Student: Our target is a transposase-like protein from Mucilaginibacter: MDNSEEKEQAIKEYLAGGTTLRKLGLKYGYSFTTVGRWVMAGKKEQDKLQLLQASKLAVQAQEAMPTEVKELQKALRDSRLTICLLEAMIEISDEQFGTDIRKKAGTRPS

The starting antibody Fv is: VH: QVQLKQSDAELVKPGASVKISCKASGYTFADDFMHWVKQKPEQGLDWIGYIIPFLDDTKYNEKFKDKVTLTADKSSSTASMHLNSLTSEDSAVYFCKRNDDSNYYWGQGTTLTVSS VL: DILMTQSHKFMSTSVGDRVSITCKASQDVRKFLAWYQQKPGRSPKVLIYSASSRYTGVPDRFTGSGSGTDFTLTISNVQSEDLTDYFCQQDWSLPLTFGVGTKLELK

Here is the predicted structure of the unmutated complex.
């Protein structure tokens, strides 16, 4: 059996900061190179787990989005399309009758 | 195949600064120590320091801590050693090397000549 | 700092002989000791790591032994290409330190 508990503790101590690979090597009786390999592998695993957790939280947040928000977004898109259609109809009307409906105050405030 | 390719020889004046580079290929650059060593013919070999790119861990031999800065660029797999305030005592061959239990590779060396 | 001492700067030998190069550490380095060969104008090449493990591609005539503070590189059946420089390095503790080297010469 290797010294799995010493390995895990050395990884935790290094990643917590305030020590060096040399000091940990002396403390546990291993070369600084061996401890360095342990820490690199441990940090890779830690980073992988953190990415998986962040991915889970992002999925949960998206699934929790209210149905009403999706429907409001659709309604907003449909309203914008209707406005574009109405502006096109005004433009066609202006060409046909020689008018400028948009110059009249209050026909389209924005 | 693992390869460590160092930059070309340099001839510089006293007081200048220089950058010596070491491009790694054939392995995952970020996941290993990169050591730097100075060799003068009559004085043997001196360890300068190491960098581990993945951990941002850099350590210097006390002799060189005010002379040398070690950096690494993970995207280009290139380690660099910057030497400042050059004097004739800095004239040497400089090696990058990988020091793993079963992977002992040295760059070809970069000769630095500091001449007035 | 851990001082690495190679007691002989030069050793004379003949092709076919057996030679032993010694390295002494000033402190216990366990088995964290490497042996390098370096030819003039070339970068060092590892022969032995972890005191006794032969690196890939290194001929069987090179053997490493020892632990703690006393280490030996033995070259059996010396070949002409073996007549070059050898040095030890400890990688137990920082700073990493090297022996000054032993040059094998033709007798």
């Amino acid at each position: 059996m290797d010294n799995s508990e010493e390995k895990e503790q050395a990884i935790k101590e290094y990643l917590a900061g305030g020590t060096t690979l040399r000091k940990l090597g002396l403390k546990y009786g291993y070369s600084f190179t061996t401890v360095g390999r342990w820490v690199m592998a441990g940090k890779k695993e830690q980073d992988k787990l953190q990415l998986l957790q962040a991915s889970k939280l992002a999925v949960q947040a998206q699934e929790a989005m209210p149905t009403e928000v999706k429907e409001l977004q659709k309604a907003l898109r449909d309203s914008r399309l209707t406005i574009c259609l109405l502006e096109a109809m005004i433009e066609i009307s202006d060409e046909q009758f020689g008018t400028d409906i948009r110059k009249k105050a209050g026909t389209r405030p924005s | 195949q693992v390869q460590l390719k160092q930059s070309d020889a340099e001839l510089v004046k006293p007081g200048a600064s220089v950058k010596i580079s070491c491009k790694a290929s054939g392995y995952t650059f970020a996941d290993d120590f990169m050591h730097w060593v100075k060799q003068k013919p009559e004085q043997g070999l001196d360890w300068i320091g190491y960098i581990i790119p993945f951990l941002d861990d850099t350590k210097y031999n006390e002799k060189f801590k005010d002379k040398v800065t070690l950096t690494a660029d993970k995207s280009s797999s290139t380690a660099s050693m910057h030497l400042n305030s050059l004097t004739s005592e800095d004239s040497a061959v400089y090696f990058c090397k990988r020091n793993d239990d079963s992977n002992y590779y040295w760059g070809q060396g970069t000769t630095l000549t500091v001449s007035s | 700092d851990i001082l690495m001492t190679q007691s002989h700067k030069f050793m004379s030998t003949s092709v076919g002989d057996r030679v032993s190069i010694t390295c002494k550490a000033s402190q216990d380095v366990r088995k964290f000791l490497a042996w390098y060969q370096q030819k003039p104008g070339r970068s060092p090449k590892v022969l032995i790591y972890s005191a006794s493990s032969r690196y890939t591609g290194v001929p069987d005539r090179f053997t490493g032994s020892g632990s703690g503070t006393d280490f030996t590189l033995t070259i059996s059946n010396v070949q002409s290409e073996d007549l070059t420089d050898y040095f030890c390095q400890q990688d137990w503790s920082l700073p990493l330190t090297f022996g000054v080297g032993t040059k094998l010469e033709l007798k």

Where do they meet?

Tutor: On a largely helical surface. I number each chain sequentially and label antibody residues VH or VL; the others belong to the target. Aromatic and aliphatic side chains from both antibody chains surround Phe32, while CDR-H2 covers Tyr14, Val39, Met40 and Lys43. Around them lie the positive charges of Arg22, Arg37 and Lys44. All structures and outcomes here are computed predictions, untested by experiment. Each step is compared with the parent, the best design so far.

Student: What happens with VH phenylalanine 33 to methionine and VH phenylalanine 54 to tyrosine?

Tutor: The pair scores below the parent. In CDR-H1, VH Met33 keeps Phe32 and Thr33 but loses Leu21 and Gly36, perhaps because a slender chain covers less than a ring. In CDR-H2, VH Tyr54 gains a hydrogen bond to Asp47 but leaves Met40. Neither substitution is kept.

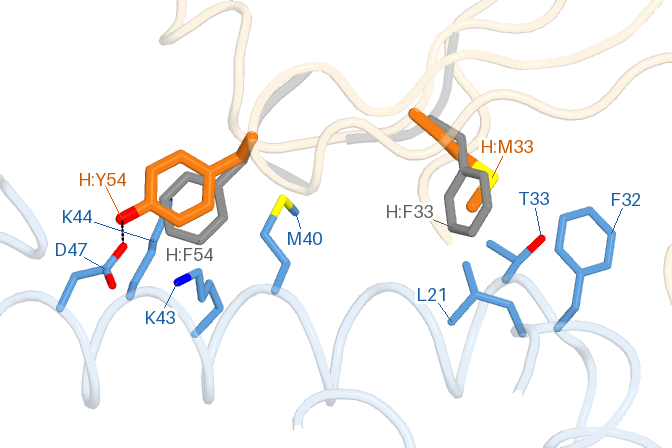
VH Phe33 to Met and Phe54 to Tyr are shown near target Phe32, Met40 and Asp47, with old side chains gray, new ones orange and target residues blue. Each close-up shows one of several predicted models, with close polar atoms joined by dashes; the text follows the consensus of the predictions, so the two can differ.

Student: And VH phenylalanine 54 to tyrosine with VH aspartate 100 to glutamate?

Tutor: That scores level with the parent, which stays. VH Tyr54 again bonds to Asp47, now retaining Met40. In CDR-H3, the longer VH Glu100 preserves the salt bridge to Arg37 and reaches Thr33. The extra contacts bring no net gain, though the result hints that VH Met33 was the earlier liability.

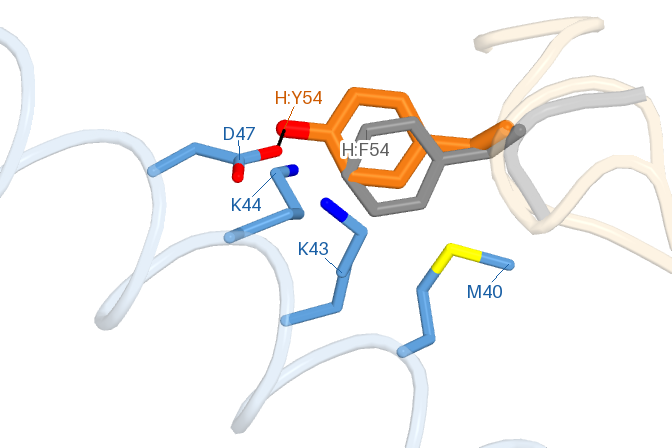
VH Phe54 to Tyr is shown with target Met40, Lys43, Lys44 and Asp47.

Student: How about VH aspartate 57 to glutamate and VL leucine 94 to glutamate?

Tutor: The variant is expected to be a much weaker binder and is dropped. It cannot be placed reliably, so its contacts are unknown. In the parent, VH Asp57 of CDR-H2 hydrogen-bonds to Tyr14, and VL Leu94 of CDR-L3 lies against Arg22 and Phe32. Lengthening the first could spoil its geometry; charging the second could spoil a nonpolar contact.

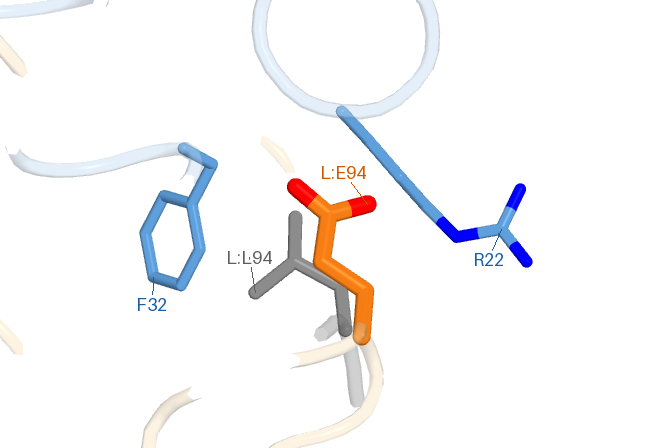
VL Leu94 to Glu is overlaid on the parent's pose beside target Arg22 and Phe32.

Student: What does VL serine 93 to aspartate do?

Tutor: It is predicted to boost binding, and it joins the parent. The CDR-L3 serine only brushes Arg22 and Phe32, whereas aspartate forms a salt bridge with Arg22. The backbone of VL Leu94 loses its hydrogen bond to that arginine, but the charge pairing apparently more than compensates.

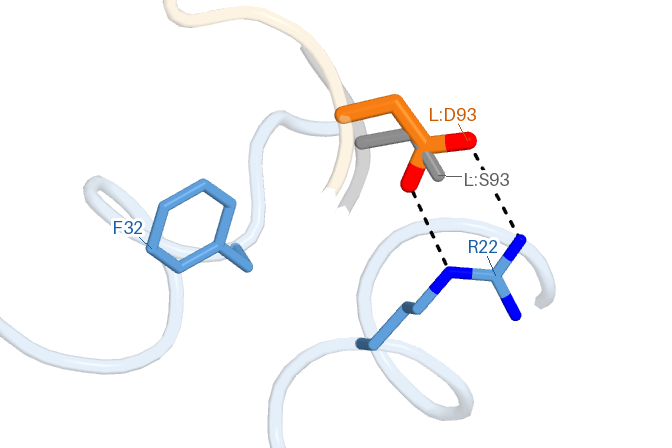
VL Ser93 to Asp is shown beside target Arg22 and Phe32.

Student: What about VH phenylalanine 33 to tryptophan and VH phenylalanine 54 to leucine?

Tutor: Predicted binding is about unchanged, so the parent stands. VH Trp33 covers Leu21, Phe32, Thr33 and Gly36, but misses Met40, which the parent's ring now reaches. VH Leu54 keeps Met40, Lys43 and Lys44, suggesting that a nonpolar side chain there need not be aromatic.

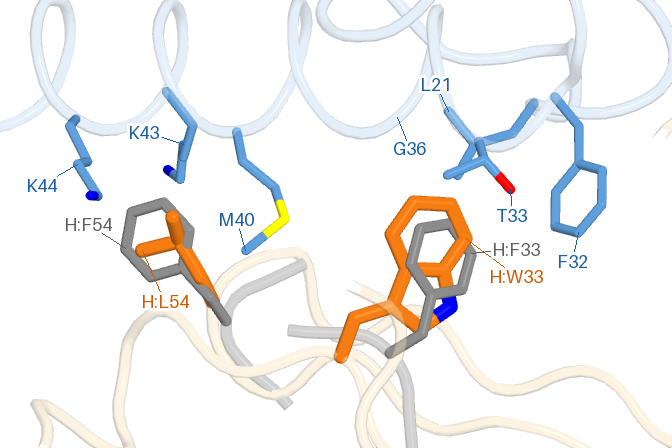
VH Phe33 to Trp and Phe54 to Leu are shown near target Leu21, Phe32, Met40 and Lys44.

Student: Suppose we take VH leucine 55 to tyrosine and VL leucine 94 to tyrosine?

Tutor: That is a far poorer predicted binder, and we leave it. VH Tyr55 in CDR-H2 abandons Tyr14 and Val39, hydrogen-bonding instead to Asp47 and the backbone of Lys43 and Lys44. VL Tyr94 trades Arg22 for Thr33. The whole pose shifts: VH Phe33 loses Leu21, Phe32 and Thr33, and VH Arg98 approaches the like-charged Arg37. Probably one or both rings are too bulky for the original fit.

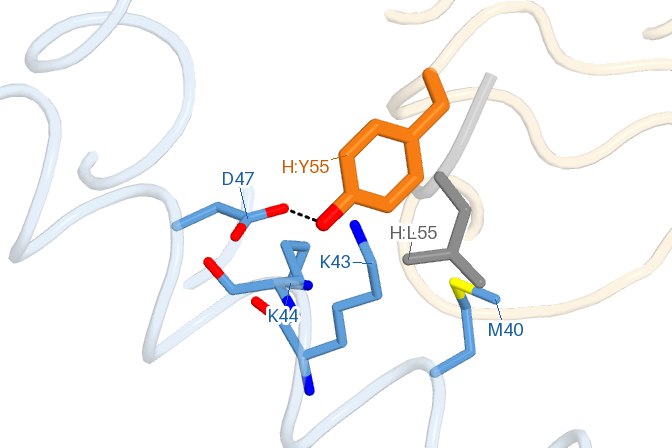
VH Leu55 to Tyr is shown in the new pose with target Met40, Lys43, Lys44 and Asp47.

Student: And VH aspartate 32 to alanine with VL aspartate 91 to threonine?

Tutor: Together they outperform the parent in silico, and both are carried forward. The contacts explain little. VH residue 32, in CDR-H1, only grazes Met40 either way, and VL residue 91, in CDR-L3, stays marginally near Ser31 and Phe32. Removing charges that have no target partner may lower the cost of shedding water, but neither substitution is isolated.

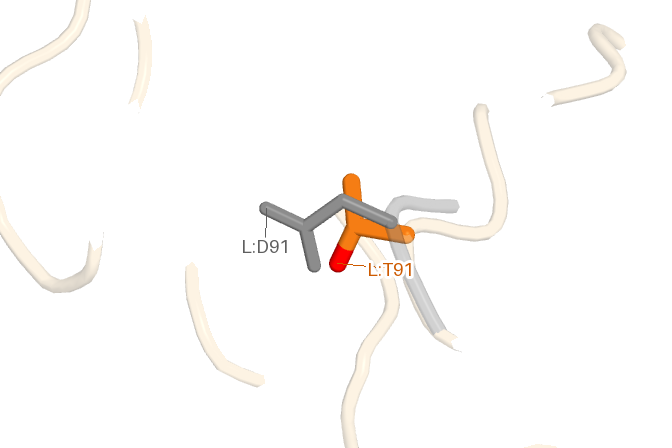
VL Asp91 to Thr is shown, with no target residue near enough to draw.

Student: What comes of VL phenylalanine 32 to tyrosine?

Tutor: It scores about the same as the parent and is not adopted. Either ring at this CDR-L1 position rests against Ser31, and the added hydroxyl finds no new partner.

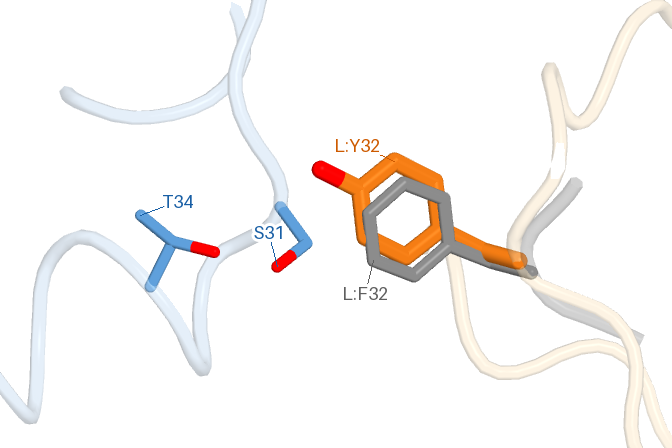
VL Phe32 to Tyr is shown near target Ser31 and Thr34.

Student: How do VH leucine 55 to valine and VH aspartate 101 to glycine fare?

Tutor: They are predicted to diminish binding sharply, so the parent stays. No dependable pose emerges. Shorter valine may fail to span Tyr14, Val39, Met40 and Lys43 as leucine does, and glycine cannot make the CDR-H3 salt bridge to Arg37. Either loss could be responsible.

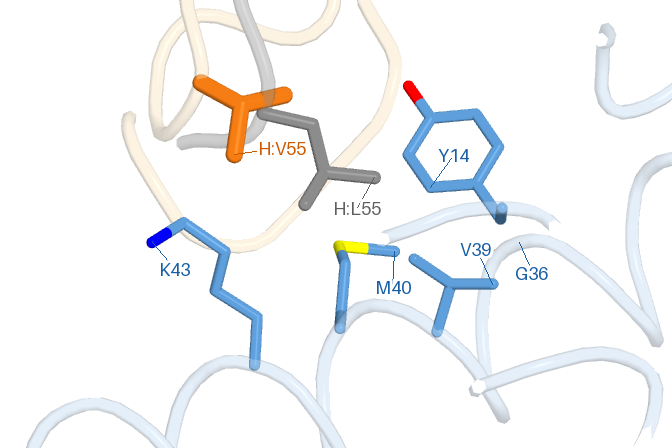
VH Leu55 to Val is overlaid on the parent's pose among target Tyr14, Val39, Met40 and Lys43.

Student: What about VH lysine 59 to glutamate and VL aspartate 93 to glutamate?

Tutor: The pair performs on a par with the parent in silico and is not kept. In CDR-H2, firm contact with Thr20 gives way to VH Glu59 skimming Thr20 and Arg22. VL Glu93 loses the Arg22 salt bridge and just grazes Leu26. Negative charge near that arginine may help even without a direct bridge.

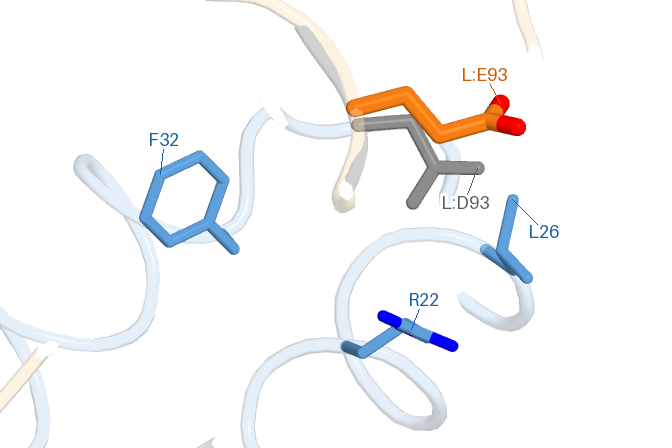
VL Asp93 to Glu is shown with target Arg22, Leu26 and Phe32.

Student: And VH threonine 28 to asparagine with VH phenylalanine 54 to leucine?

Tutor: This is a better predicted binder and becomes the parent. VH residue 28, in CDR-H1, has no lasting target contact in either form, and VH Leu54 meets the same Met40, Lys43 and Lys44 as phenylalanine. The contacts leave the gain unexplained, and since this leucine earlier appeared in a neutral pair, it cannot take sole credit.

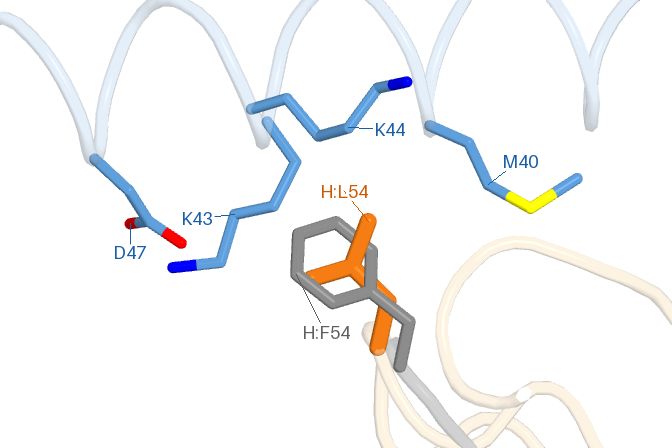
VH Phe54 to Leu is shown beside target Met40, Lys43, Lys44 and Asp47.

Student: What follows from VL threonine 91 to lysine and VL leucine 94 to asparagine?

Tutor: The variant underperforms in silico and is set aside. VL Lys91 hardly reaches Ser31 and adds positive charge facing an already basic site. VL Asn94 keeps Phe32 but loses Arg22. A polar amide probably suits that aromatic neighbour less than leucine, though either substitution could be the cause.

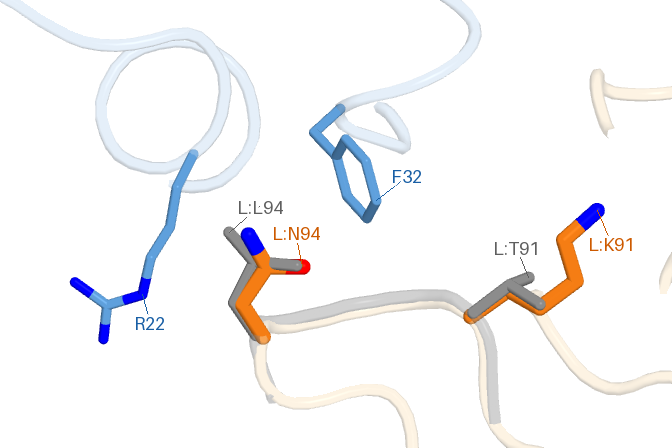
VL Leu94 to Asn and Thr91 to Lys are shown near target Arg22 and Phe32.

Student: How about VH phenylalanine 33 to tryptophan with VL leucine 96 to glycine?

Tutor: We expect a weaker binder, so the parent holds. VH Trp33 retains all the phenylalanine's partners, while VL Gly96 in CDR-L3 gives up the leucine's contact with Phe32. A gap beside that ring is the likelier cause, as the tryptophan was tolerated in an earlier pair.

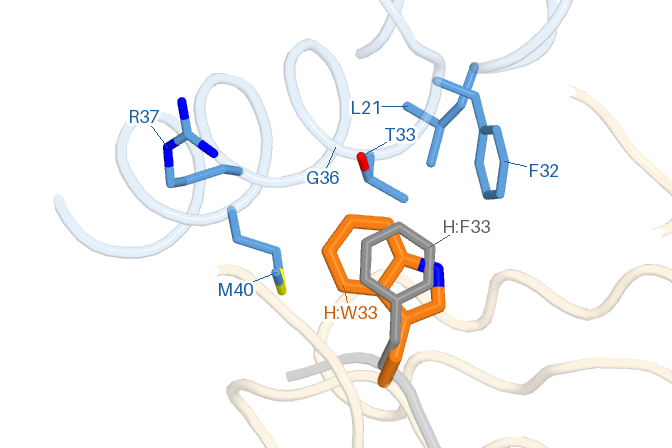
VH Phe33 to Trp is shown among target Leu21, Phe32, Thr33, Gly36 and Met40.

Student: What does VH arginine 98 to histidine do?

Tutor: Predicted binding hardly moves, and the arginine stays. Neither side chain at this CDR-H3 position engages the target consistently. VH Asp31 picks up a contact with Met40, to no evident benefit.

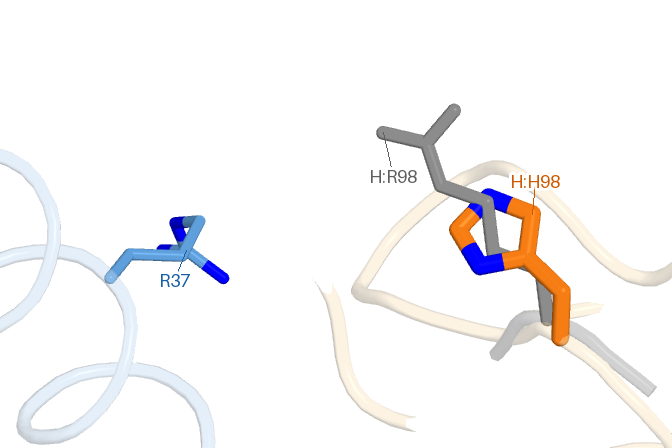
VH Arg98 to His is shown near target Arg37.

Student: And VH isoleucine 52 to tryptophan?

Tutor: It scores far below the parent and is rejected. Isoleucine sits against Met40 from CDR-H2, whereas the tryptophan variant has no trustworthy placement. The large indole probably finds no room against that helix, and here a single substitution accounts for the loss.

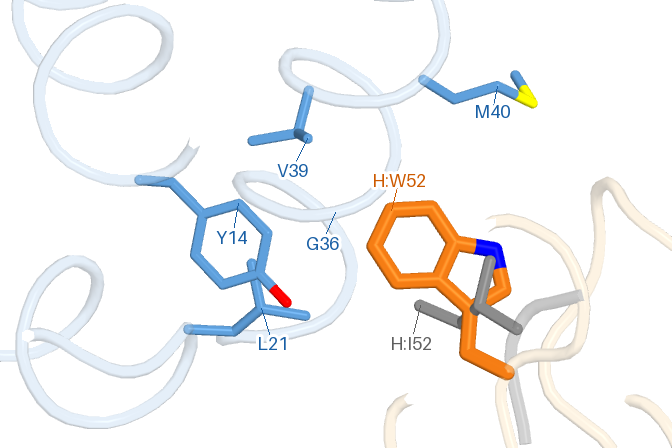
VH Ile52 to Trp is shown with target Tyr14, Leu21, Gly36, Val39 and Met40.

Student: What about VH aspartate 100 to serine?

Tutor: It is an equally good predicted binder, so nothing changes. This aspartate pairs with Arg37 in the starting design, but in the current parent it has no stable contact, and neither does serine. VH Asp101 seems sufficient for that arginine.

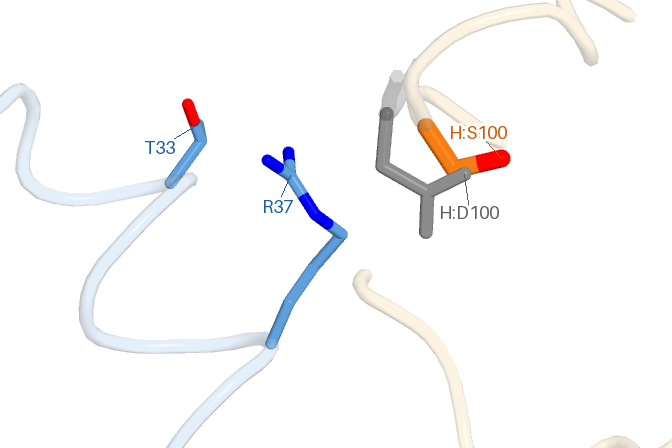
VH Asp100 to Ser is shown near target Thr33 and Arg37.

Student: And VH leucine 55 to tryptophan with VL tryptophan 92 to tyrosine?

Tutor: The pair underperforms badly in silico and is discarded. Its pose is too uncertain to interpret. Tryptophan may crowd the leucine's niche by Tyr14 and Val39, while tyrosine in CDR-L3 may cover Tyr30 and Ser31 less well than the parent's indole.

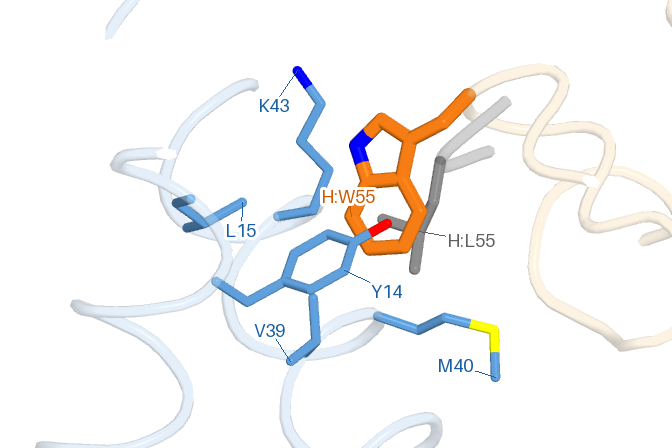
VH Leu55 to Trp is overlaid on the parent's pose near target Tyr14, Val39, Met40 and Lys43.

Student: Which design is best overall?

Tutor: The one carrying VH Asn28, Ala32 and Leu54 with VL Thr91 and Asp93. It scores far above the start, with a confidently modelled interface: VH: QVQLKQSDAELVKPGASVKISCKASGYNFADAFMHWVKQKPEQGLDWIGYIIPLLDDTKYNEKFKDKVTLTADKSSSTASMHLNSLTSEDSAVYFCKRNDDSNYYWGQGTTLTVSS VL: DILMTQSHKFMSTSVGDRVSITCKASQDVRKFLAWYQQKPGRSPKVLIYSASSRYTGVPDRFTGSGSGTDFTLTISNVQSEDLTDYFCQQTWDLPLTFGVGTKLELK

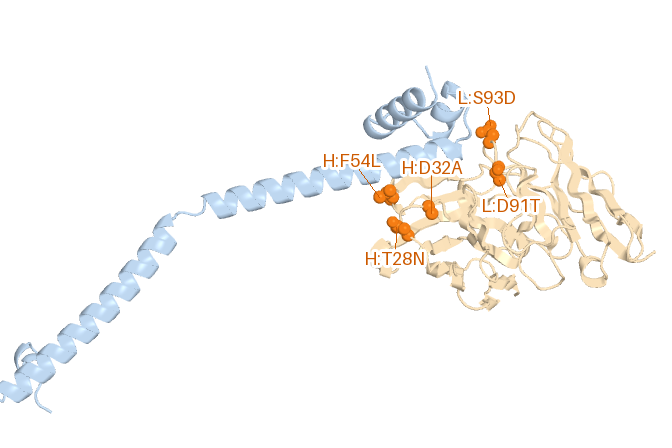
The final complex shows the target in pale blue, the binder in pale orange and the changed side chains as orange spheres.

Student: So what does this target want from a binder?

Tutor: The predictions favor closely fitted nonpolar contacts bordered by well-placed acids. Phe32 is best surrounded by an aromatic at VH 33, VH Tyr50 and leucines at VL 94 and 96, with VL Trp92 over nearby Tyr30 and Ser31. The Met40 surface suits VH Ile52, Leu55 and a leucine or aromatic at VH 54, with VH Asp57 bonding to Tyr14. VH Asp31, VH Asp101 and VL Asp93 pair with Lys44, Arg37 and Arg22, respectively, while uncharged residues suit VH 32 and VL 91.

The models argue against tryptophan at VH 52 and, less certainly because those substitutions came in pairs, against resizing VH Leu55, replacing VL Leu94 or removing the VL Leu96 side chain. They give no reason to trade that nonpolar fit for extra hydrogen bonds.